Researcher: The target is a CSD domain-containing protein from Lentilactobacillus: MLYGKVKTYNAKNGFGFISQDRGDDLFFFKNAFHGEDYAKIVPGVRVGYVVVEGQKGPQAAKGKLLPKRVNNCIQNGIFVEYNY

The starting antibody Fv, with heavy chain (HC) and light chain (LC) each numbered sequentially, is: VH: QVQLVESGGGVVRPGRSLRLSCAASGFTSNNASKNWVRQAPGKGLEWVAYIGALGTTKYYRDSVKGRFTISRDDSKNTLYLQMNSLRTEDTAVYYCARSNWKYDEETGGPQAREVWGLGTTVTVSS VL: DIVMTQSPLSLSVTPGEPASISCRSSQSLLNSDGNTFLDWYLQKPGHSPQLLIYLVSNRASGVPDRFSGSGSGTEYTLKISRVEAEDVGVYYCMQSTTNTPTFGQGTKLEIK

Structure prediction before any mutation:
Amino acid sequence: MLYGKVKTYNAKNGFGFISQDRGDDLFFFKNAFHGEDYAKIVPGVRVGYVVVEGQKGPQAAKGKLLPKRVNNCIQNGIFVEYNY
Amino acid sequence: QVQLVESGGGVVRPGRSLRLSCAASGFTSNNASKNWVRQAPGKGLEWVAYIGALGTTKYYRDSVKGRFTISRDDSKNTLYLQMNSLRTEDTAVYYCARSNWKYDEETGGPQAREVWGLGTTVTVSS
Amino acid sequence: DIVMTQSPLSLSVTPGEPASISCRSSQSLLNSDGNTFLDWYLQKPGHSPQLLIYLVSNRASGVPDRFSGSGSGTEYTLKISRVEAEDVGVYYCMQSTTNTPTFGQGTKLEIK
């Protein structure tokens, strides 16, 4: 499974781009996500996915919205938040 | 800018073979689906063959199945169409087309990008 | 294969006037994922085709906003709000909802 963040999402047309942790931006249709998940698609949300061949090039499939991981790392009294 | 240039067309007799090439310049990525589309003289567009961005999925129009093979060489940024057992009805200008989704800074979102070559002419006649 | 039927096959338009081209498919172009892969192309005289509209109504980059697409099911329309001289050529609708894309016959647009 690959990981990234939603970069853009056009809710009217139901498609967007993922900023991948590695590689170029990856296109997705909202239908890459299941159930109520695609109602929660907004820029900045972390996602897991696989790459498949689409009609107009590669696109995401089997999309999962990922919860934000919070790691408490205290340095000089400052909390730090990490994402996948 | 991306440019596609087809080559390998010519005049041949029925039953012979030709191999078309489509060389891409200005690309650094094979992140696209690729198609061959043909146009007979004075006629409309006709889709011929498809190869996916991952190179694992290929489709052909029924009239060319078993005779034509689409392939690619990623190290050369080149798409191929091997055309065997050519028939007079295969006479056309052959275009290659590259399609992908691209982030467009102007609109702030995904856009379909599609680039076509200039075409190469195949004439099959007795 | 899905048959795409365009109307009219030829259109002569006074500059500045609107134009409308329709495209009918032999079956619905809505796929199981809820997407409709209906595109419009323009082939200017002596040139390769160029993408105008994708997914029914989305303009490709660089396409003027006087071009618009609409439709659903089996009926689709390309409209040009004010025809300009650079719009001459042959317009094609194309479906890629199936694994075997098919084009309409083309509509030749000319200036009066």

Modeller: Every structure and binding outcome here comes from computation, not from experiment.

Researcher: Is HC G52M with HC G109T likely to hurt the interaction?

Modeller: No, predicted binding stays about the same, so the starting design stands. Methionine rests against target E53, which glycine only grazes, while position 109 loses its faint contact with target T8. HC A53 gains a hydrogen bond, but HC S33 and Y50 each lose one, so the changes may cancel.

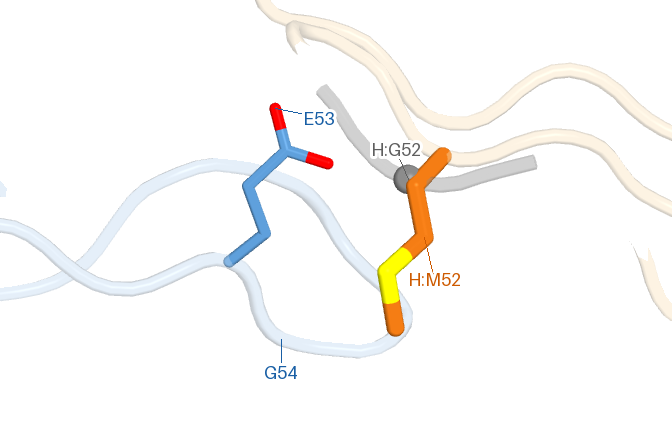
HC G52M near target E53 and G54, with the old side chain gray, the new one orange and target residues blue. These views use one predicted model apiece and draw its polar contacts as dashes; the text counts only contacts that most of the models share.

Researcher: Would HC N31T with HC Y103W tighten or loosen the grip?

Modeller: Loosen it, by prediction, so neither is kept. HC N31 lies against target P58, and HC Y103 against target K7, T8 and F17. This candidate has no reliable bound structure, so I cannot tell which site suffers.

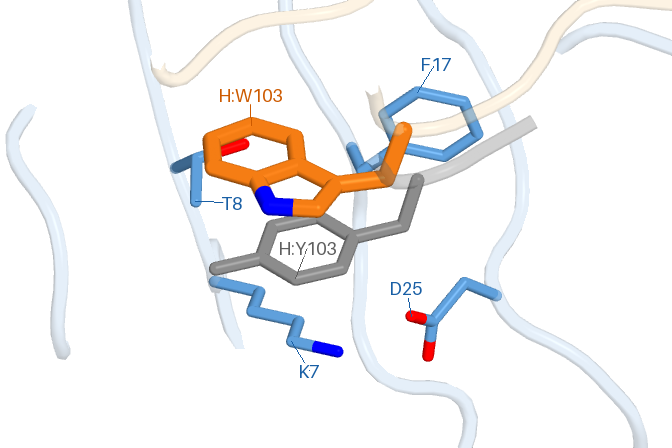
HC Y103W with target K7, T8, F17 and D25.

Researcher: Would HC L54F, HC G109Y and LC D39L be a step backward?

Modeller: Yes, modelled binding worsens, and all three are dropped. The candidate cannot be placed with confidence. Leucine cannot form the salt bridge that LC D39 makes with target K56, which is a plausible cause, though the two new rings could also contribute.

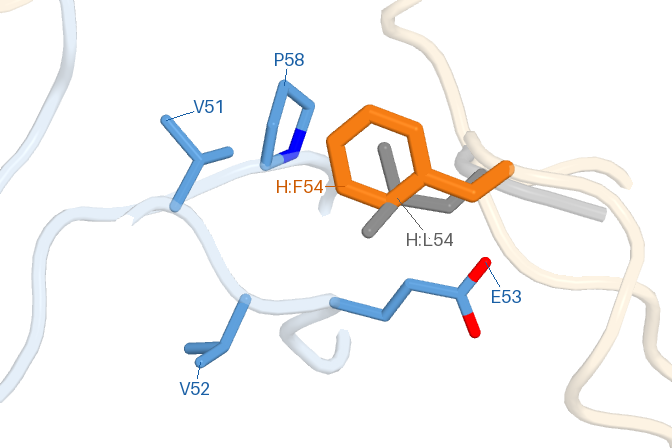
HC L54F, laid onto the earlier design's pose, with target V51, V52, E53 and P58.

Researcher: Is HC L54F with HC Y103L a gain or a loss?

Modeller: A predicted gain, making this the best design so far. At HC 54, leucine contacts target V52 and E53, whereas phenylalanine spans target V51, E53 and P58 and keeps the backbone hydrogen bond to E53. Its broader face may cover this largely nonpolar patch better. HC L103 meets target K7, T8 and F17 as tyrosine does. Either substitution could carry the gain.

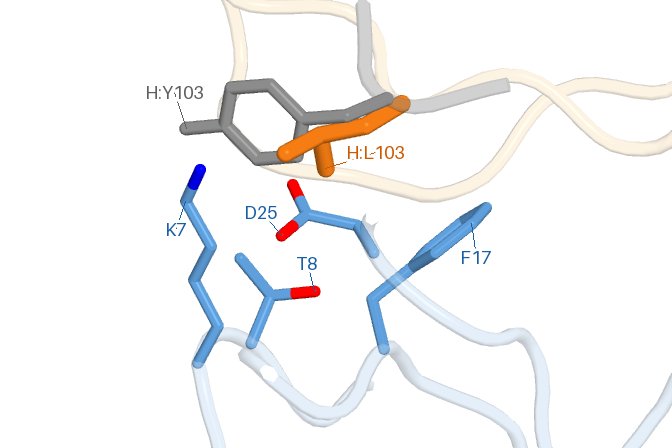
HC Y103L with target K7, T8, F17 and D25.

Researcher: Is binding preserved, improved or reduced following HC T56K, K102G and G109E?

Modeller: Improved in the model, and all three carry forward. HC 56 and 102 still only brush target E53 and F17, respectively, while HC E109 now just reaches target N10. Nearby, HC T57 gains a hydrogen bond to target E53. Lysine may suit that acidic neighbourhood, but its effect is not isolated.

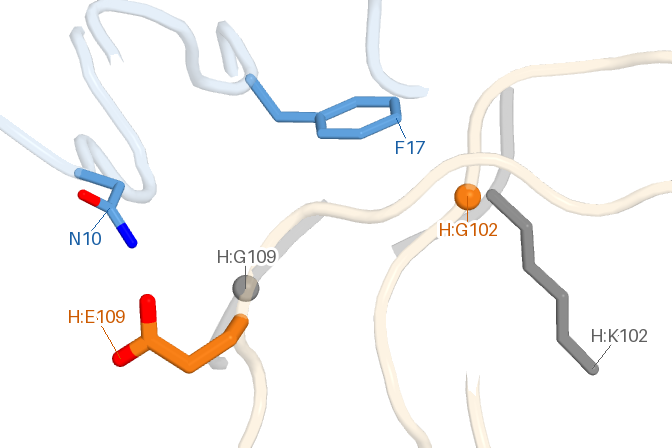
HC K102G and G109E with target N10 and F17.

Researcher: Do HC S33N and Y50T make a better or a worse binder?

Modeller: Neither; it is predicted to stay comparable and is not adopted. HC S33 hydrogen-bonds to the backbone of target Q55 and leans on target K56. Asparagine trades that packing for another bond, to target G54, while threonine loses the tyrosine's light contact with the same loop.

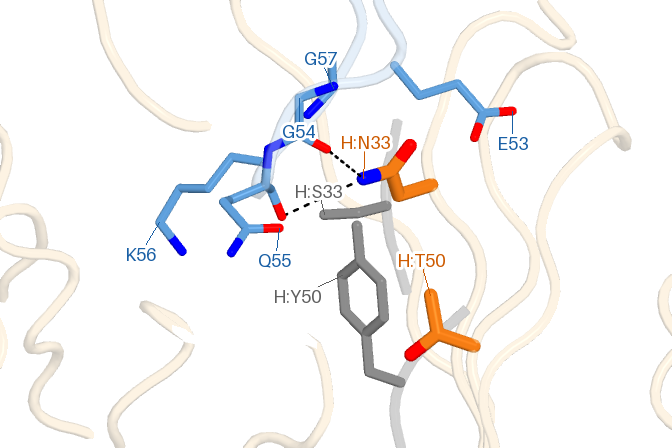
HC S33N and Y50T with target residues E53 through G57.

Researcher: Are HC A32L and A53K likely to hurt the interaction?

Modeller: Yes, predicted binding is far worse, and both alanines stay. HC A53 nestles against target G57 and P58, and HC A32 skims target K56. Larger side chains may not fit there, though no trustworthy pose emerges to confirm it.

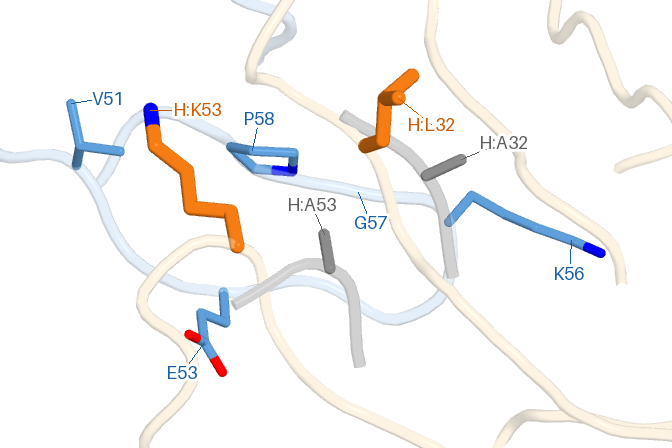
HC A53K and A32L with target V51, E53, K56, G57 and P58.

Researcher: Would reverting with HC F54L and L103Y tighten or loosen the grip?

Modeller: Loosen it, the model suggests, so HC F54 and L103 remain. Leucine at HC 54 holds target E53 but lets go of target V52 and P58. Tyrosine at HC 103 keeps target F17 and swaps packing on target K7 for hydrogen bonds to target K7 and D25. Those bonds apparently do not repay the lost packing.

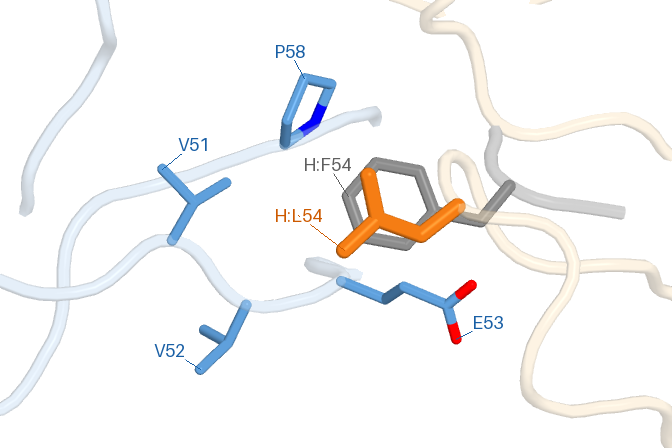
HC F54L with target V51, V52, E53 and P58.

Researcher: Would HC L103W with LC N35F be a step backward?

Modeller: Yes, a large one in predicted binding, so both are discarded. HC L103 sits against target K7 and F17, and LC N35 against target F29. The new pose is uncertain. Both candidates with HC W103 fare poorly, hinting that it is too bulky, but each includes another substitution.

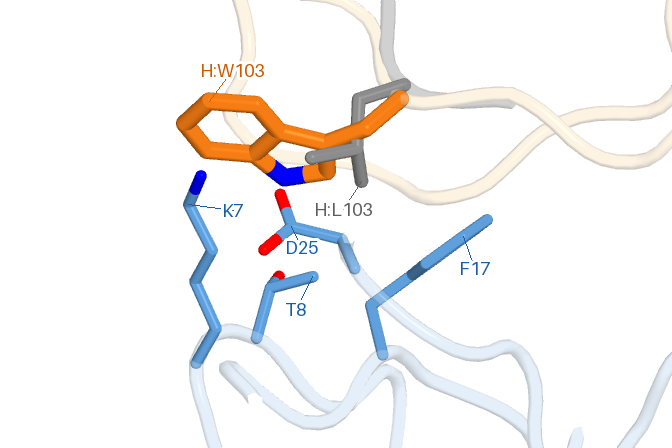
HC L103W with target K7, T8, F17 and D25.

Researcher: Is HC T57N with HC E114Y a gain or a loss?

Modeller: A computed loss, and neither is kept. Asparagine preserves threonine's hydrogen bonding to target E53 and adds packing. Tyrosine replaces a salt bridge to target K56 with a hydrogen bond and packing. That lysine probably prefers a charged partner, consistent with the LC D39L candidate.

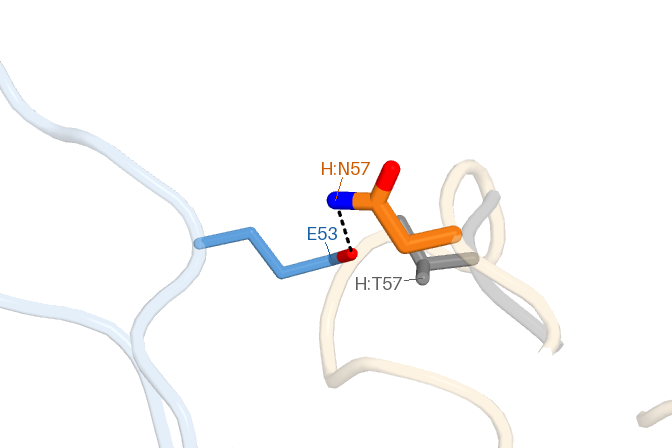
HC T57N with target E53.

Researcher: Is binding preserved, improved or reduced following HC S33N and N100E?

Modeller: Greatly reduced in the prediction, so the pair is dropped. HC N33 again adds a bond to target G54, and HC 100 goes from grazing target K56 to a backbone hydrogen bond with it. These contacts do not explain the fall. Since HC S33N is tolerated alongside Y50T, the glutamate is the likelier cause.

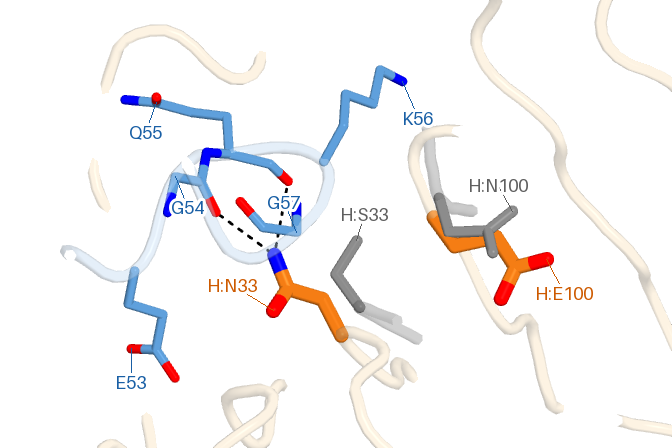
HC S33N and N100E with target residues E53 through G57.

Researcher: Would LC D33G and S96N tighten or loosen the grip?

Modeller: They are expected to loosen it and are left behind. Glycine retains the backbone hydrogen bond to target N31. At LC 96, the backbone bond to target Q55 survives, but serine's additional hydrogen bond gives way to packing. That loss, or a floppier loop around the glycine, could be responsible.

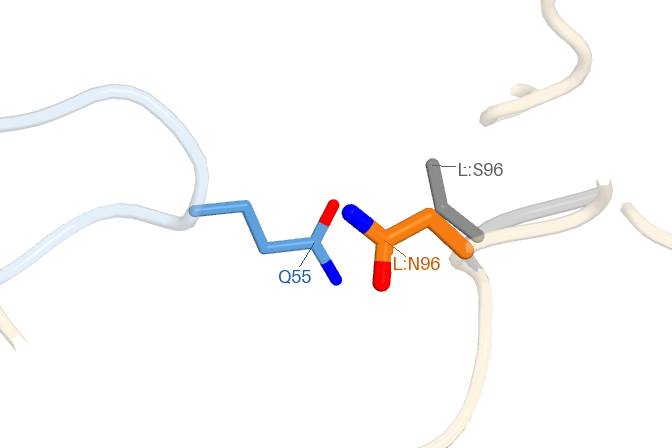
LC S96N with target Q55.

Researcher: Would HC G102T with LC N35E be a step backward?

Modeller: No, the prediction is more like standing still, and the best design so far is unchanged. HC 102 remains at the fringe of target F17. LC E35 keeps the contact with target F29 and adds a hydrogen bond to target N31, without evident net benefit.

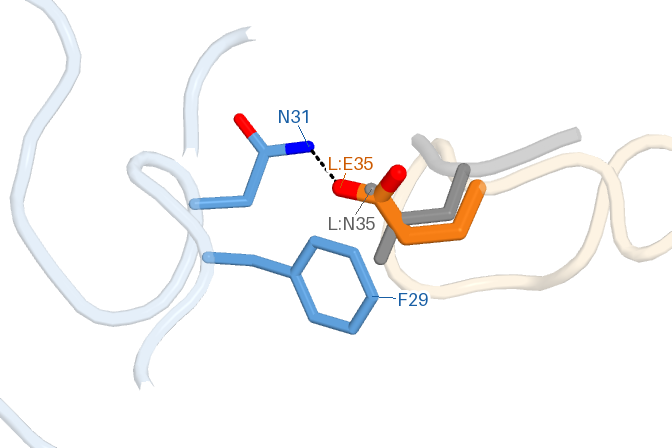
LC N35E with target F29 and N31.

Researcher: Is HC N100S with LC P101Y a gain or a loss?

Modeller: A modelled gain, and both carry forward. Serine makes a backbone-to-backbone hydrogen bond with target K56, which asparagine only brushes. LC Y101 just reaches target Q55, whereas proline has no lasting contact, and HC W101 gains packing against target G57. A small residue at HC 100 may let the loops settle together, though the tyrosine could share the credit.

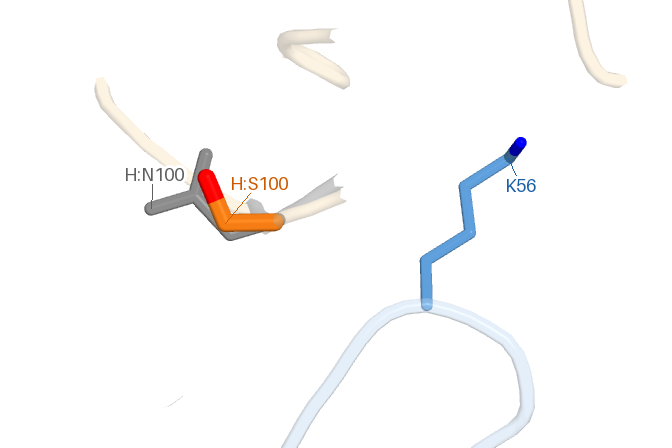
HC N100S with target K56.

Researcher: Is binding preserved, improved or reduced following HC S100I, LC T97S and LC T100S?

Modeller: Reduced, by prediction, so this candidate is set aside. Isoleucine loses the backbone bond to target K56, perhaps because its branched side chain shifts the loop. Neither LC position engages the target before or after, which points toward the HC substitution.

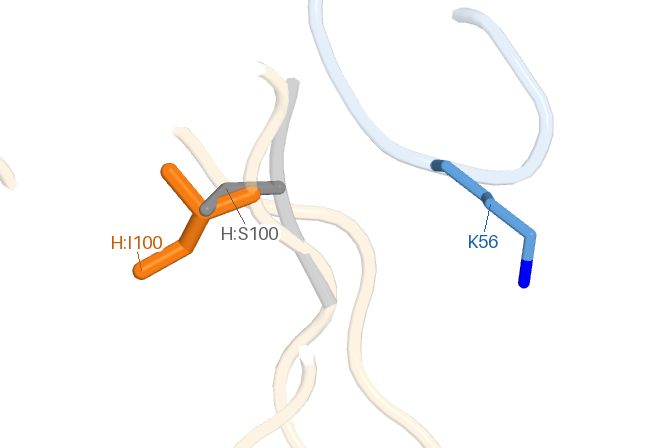
HC S100I with target K56.

Researcher: Do HC K58I and R113Y make a better or a worse binder?

Modeller: A better one in the model, and it becomes the best design so far. Neither position holds a steady contact with the target in either form, so contacts do not explain it. Removing two positive charges might ease the approach of target K56, but that is conjecture.

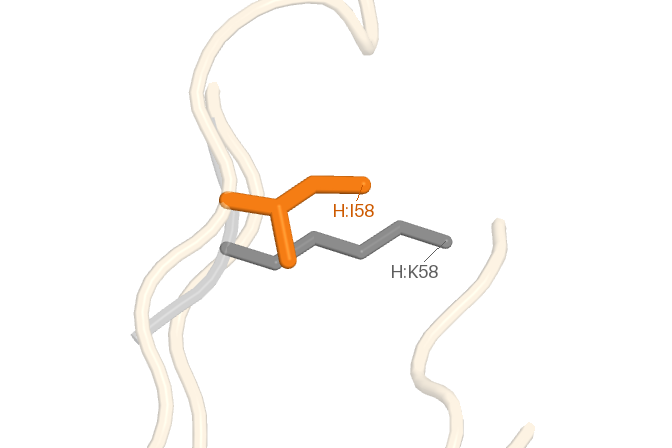
HC K58I, with no target residue close enough to be drawn.

Researcher: Is HC F54L with LC D33N likely to hurt the interaction?

Modeller: Yes, it is predicted to hurt, and neither is kept. LC N33 preserves the backbone bond to target N31, but HC L54 gives up target V51, V52 and P58, retaining only E53. Both returns to leucine shrink this patch and fare worse, supporting a role for the ring.

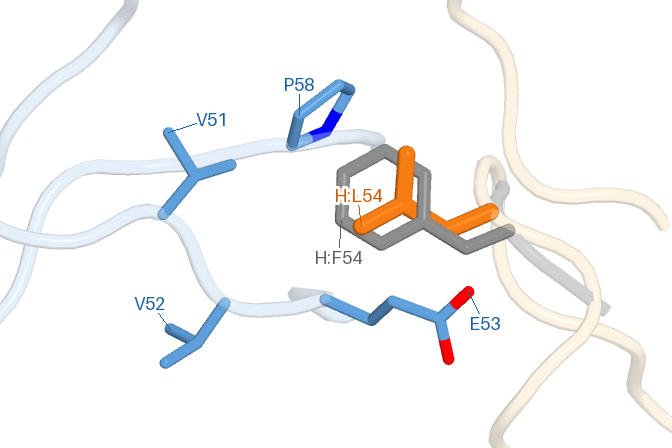
HC F54L with target V51, V52, E53 and P58.

Researcher: Would HC G102V with LC T100S tighten or loosen the grip?

Modeller: Tighten it, according to the prediction, and both are kept. HC 102 still only skims target F17, and LC 100 stays without steady contact. However, HC W101 regains its backbone hydrogen bond with target K56. Valine may steady that loop, although threonine there brings no gain when paired with LC N35E, so the cause remains uncertain.

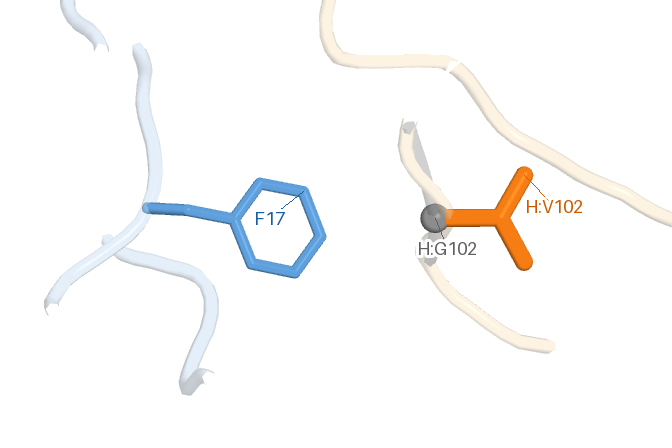
HC G102V with target F17.

Researcher: Which design is best overall?

Modeller: That last candidate, which has a confidently modelled interface and is predicted to bind far better than the start. It carries HC L54F, T56K, K58I, N100S, K102V, Y103L, G109E and R113Y, plus LC T100S and P101Y: VH: QVQLVESGGGVVRPGRSLRLSCAASGFTSNNASKNWVRQAPGKGLEWVAYIGAFGKTIYYRDSVKGRFTISRDDSKNTLYLQMNSLRTEDTAVYYCARSSWVLDEETGEPQAYEVWGLGTTVTVSS VL: DIVMTQSPLSLSVTPGEPASISCRSSQSLLNSDGNTFLDWYLQKPGHSPQLLIYLVSNRASGVPDRFSGSGSGTEYTLKISRVEAEDVGVYYCMQSTTNSYTFGQGTKLEIK

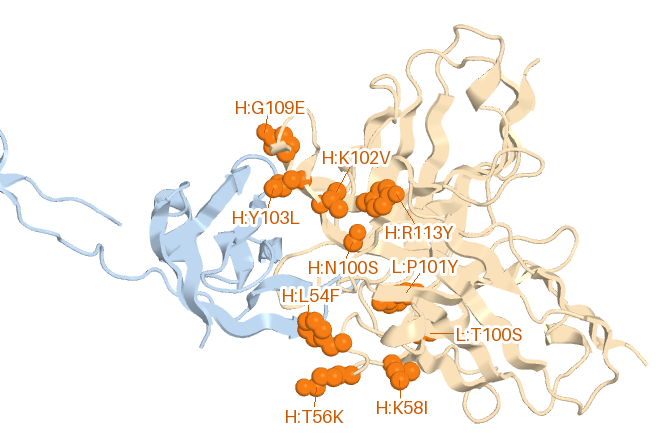
The whole final complex, with the target pale blue, the binder pale orange and side chains that differ from the start as orange spheres.

Researcher: What does this target want from a binder?

Modeller: The predictions favor a close hold on target residues E53 through P58. Target K56 takes two acidic partners, HC E114 and LC D39, plus backbone bonds from HC S100 and W101. HC residues 54 through 57 hydrogen-bond to target E53, while HC S33 and LC S96 engage target Q55.

They also favor covering the target's nonpolar surfaces: an aromatic HC F54 on target V51 and P58, a medium-sized HC L103 on target K7 and F17, and HC W101, HC P110, LC F37 and LC L55 across target F15, F17, F27 and F29.

They favor keeping HC 32, 53 and 100 small, and disfavor tryptophan at HC 103 or removing either acid beside target K56. Extra hydrogen bonds alone do not reliably help. Because every candidate combines substitutions, each of these single-position preferences remains an inference.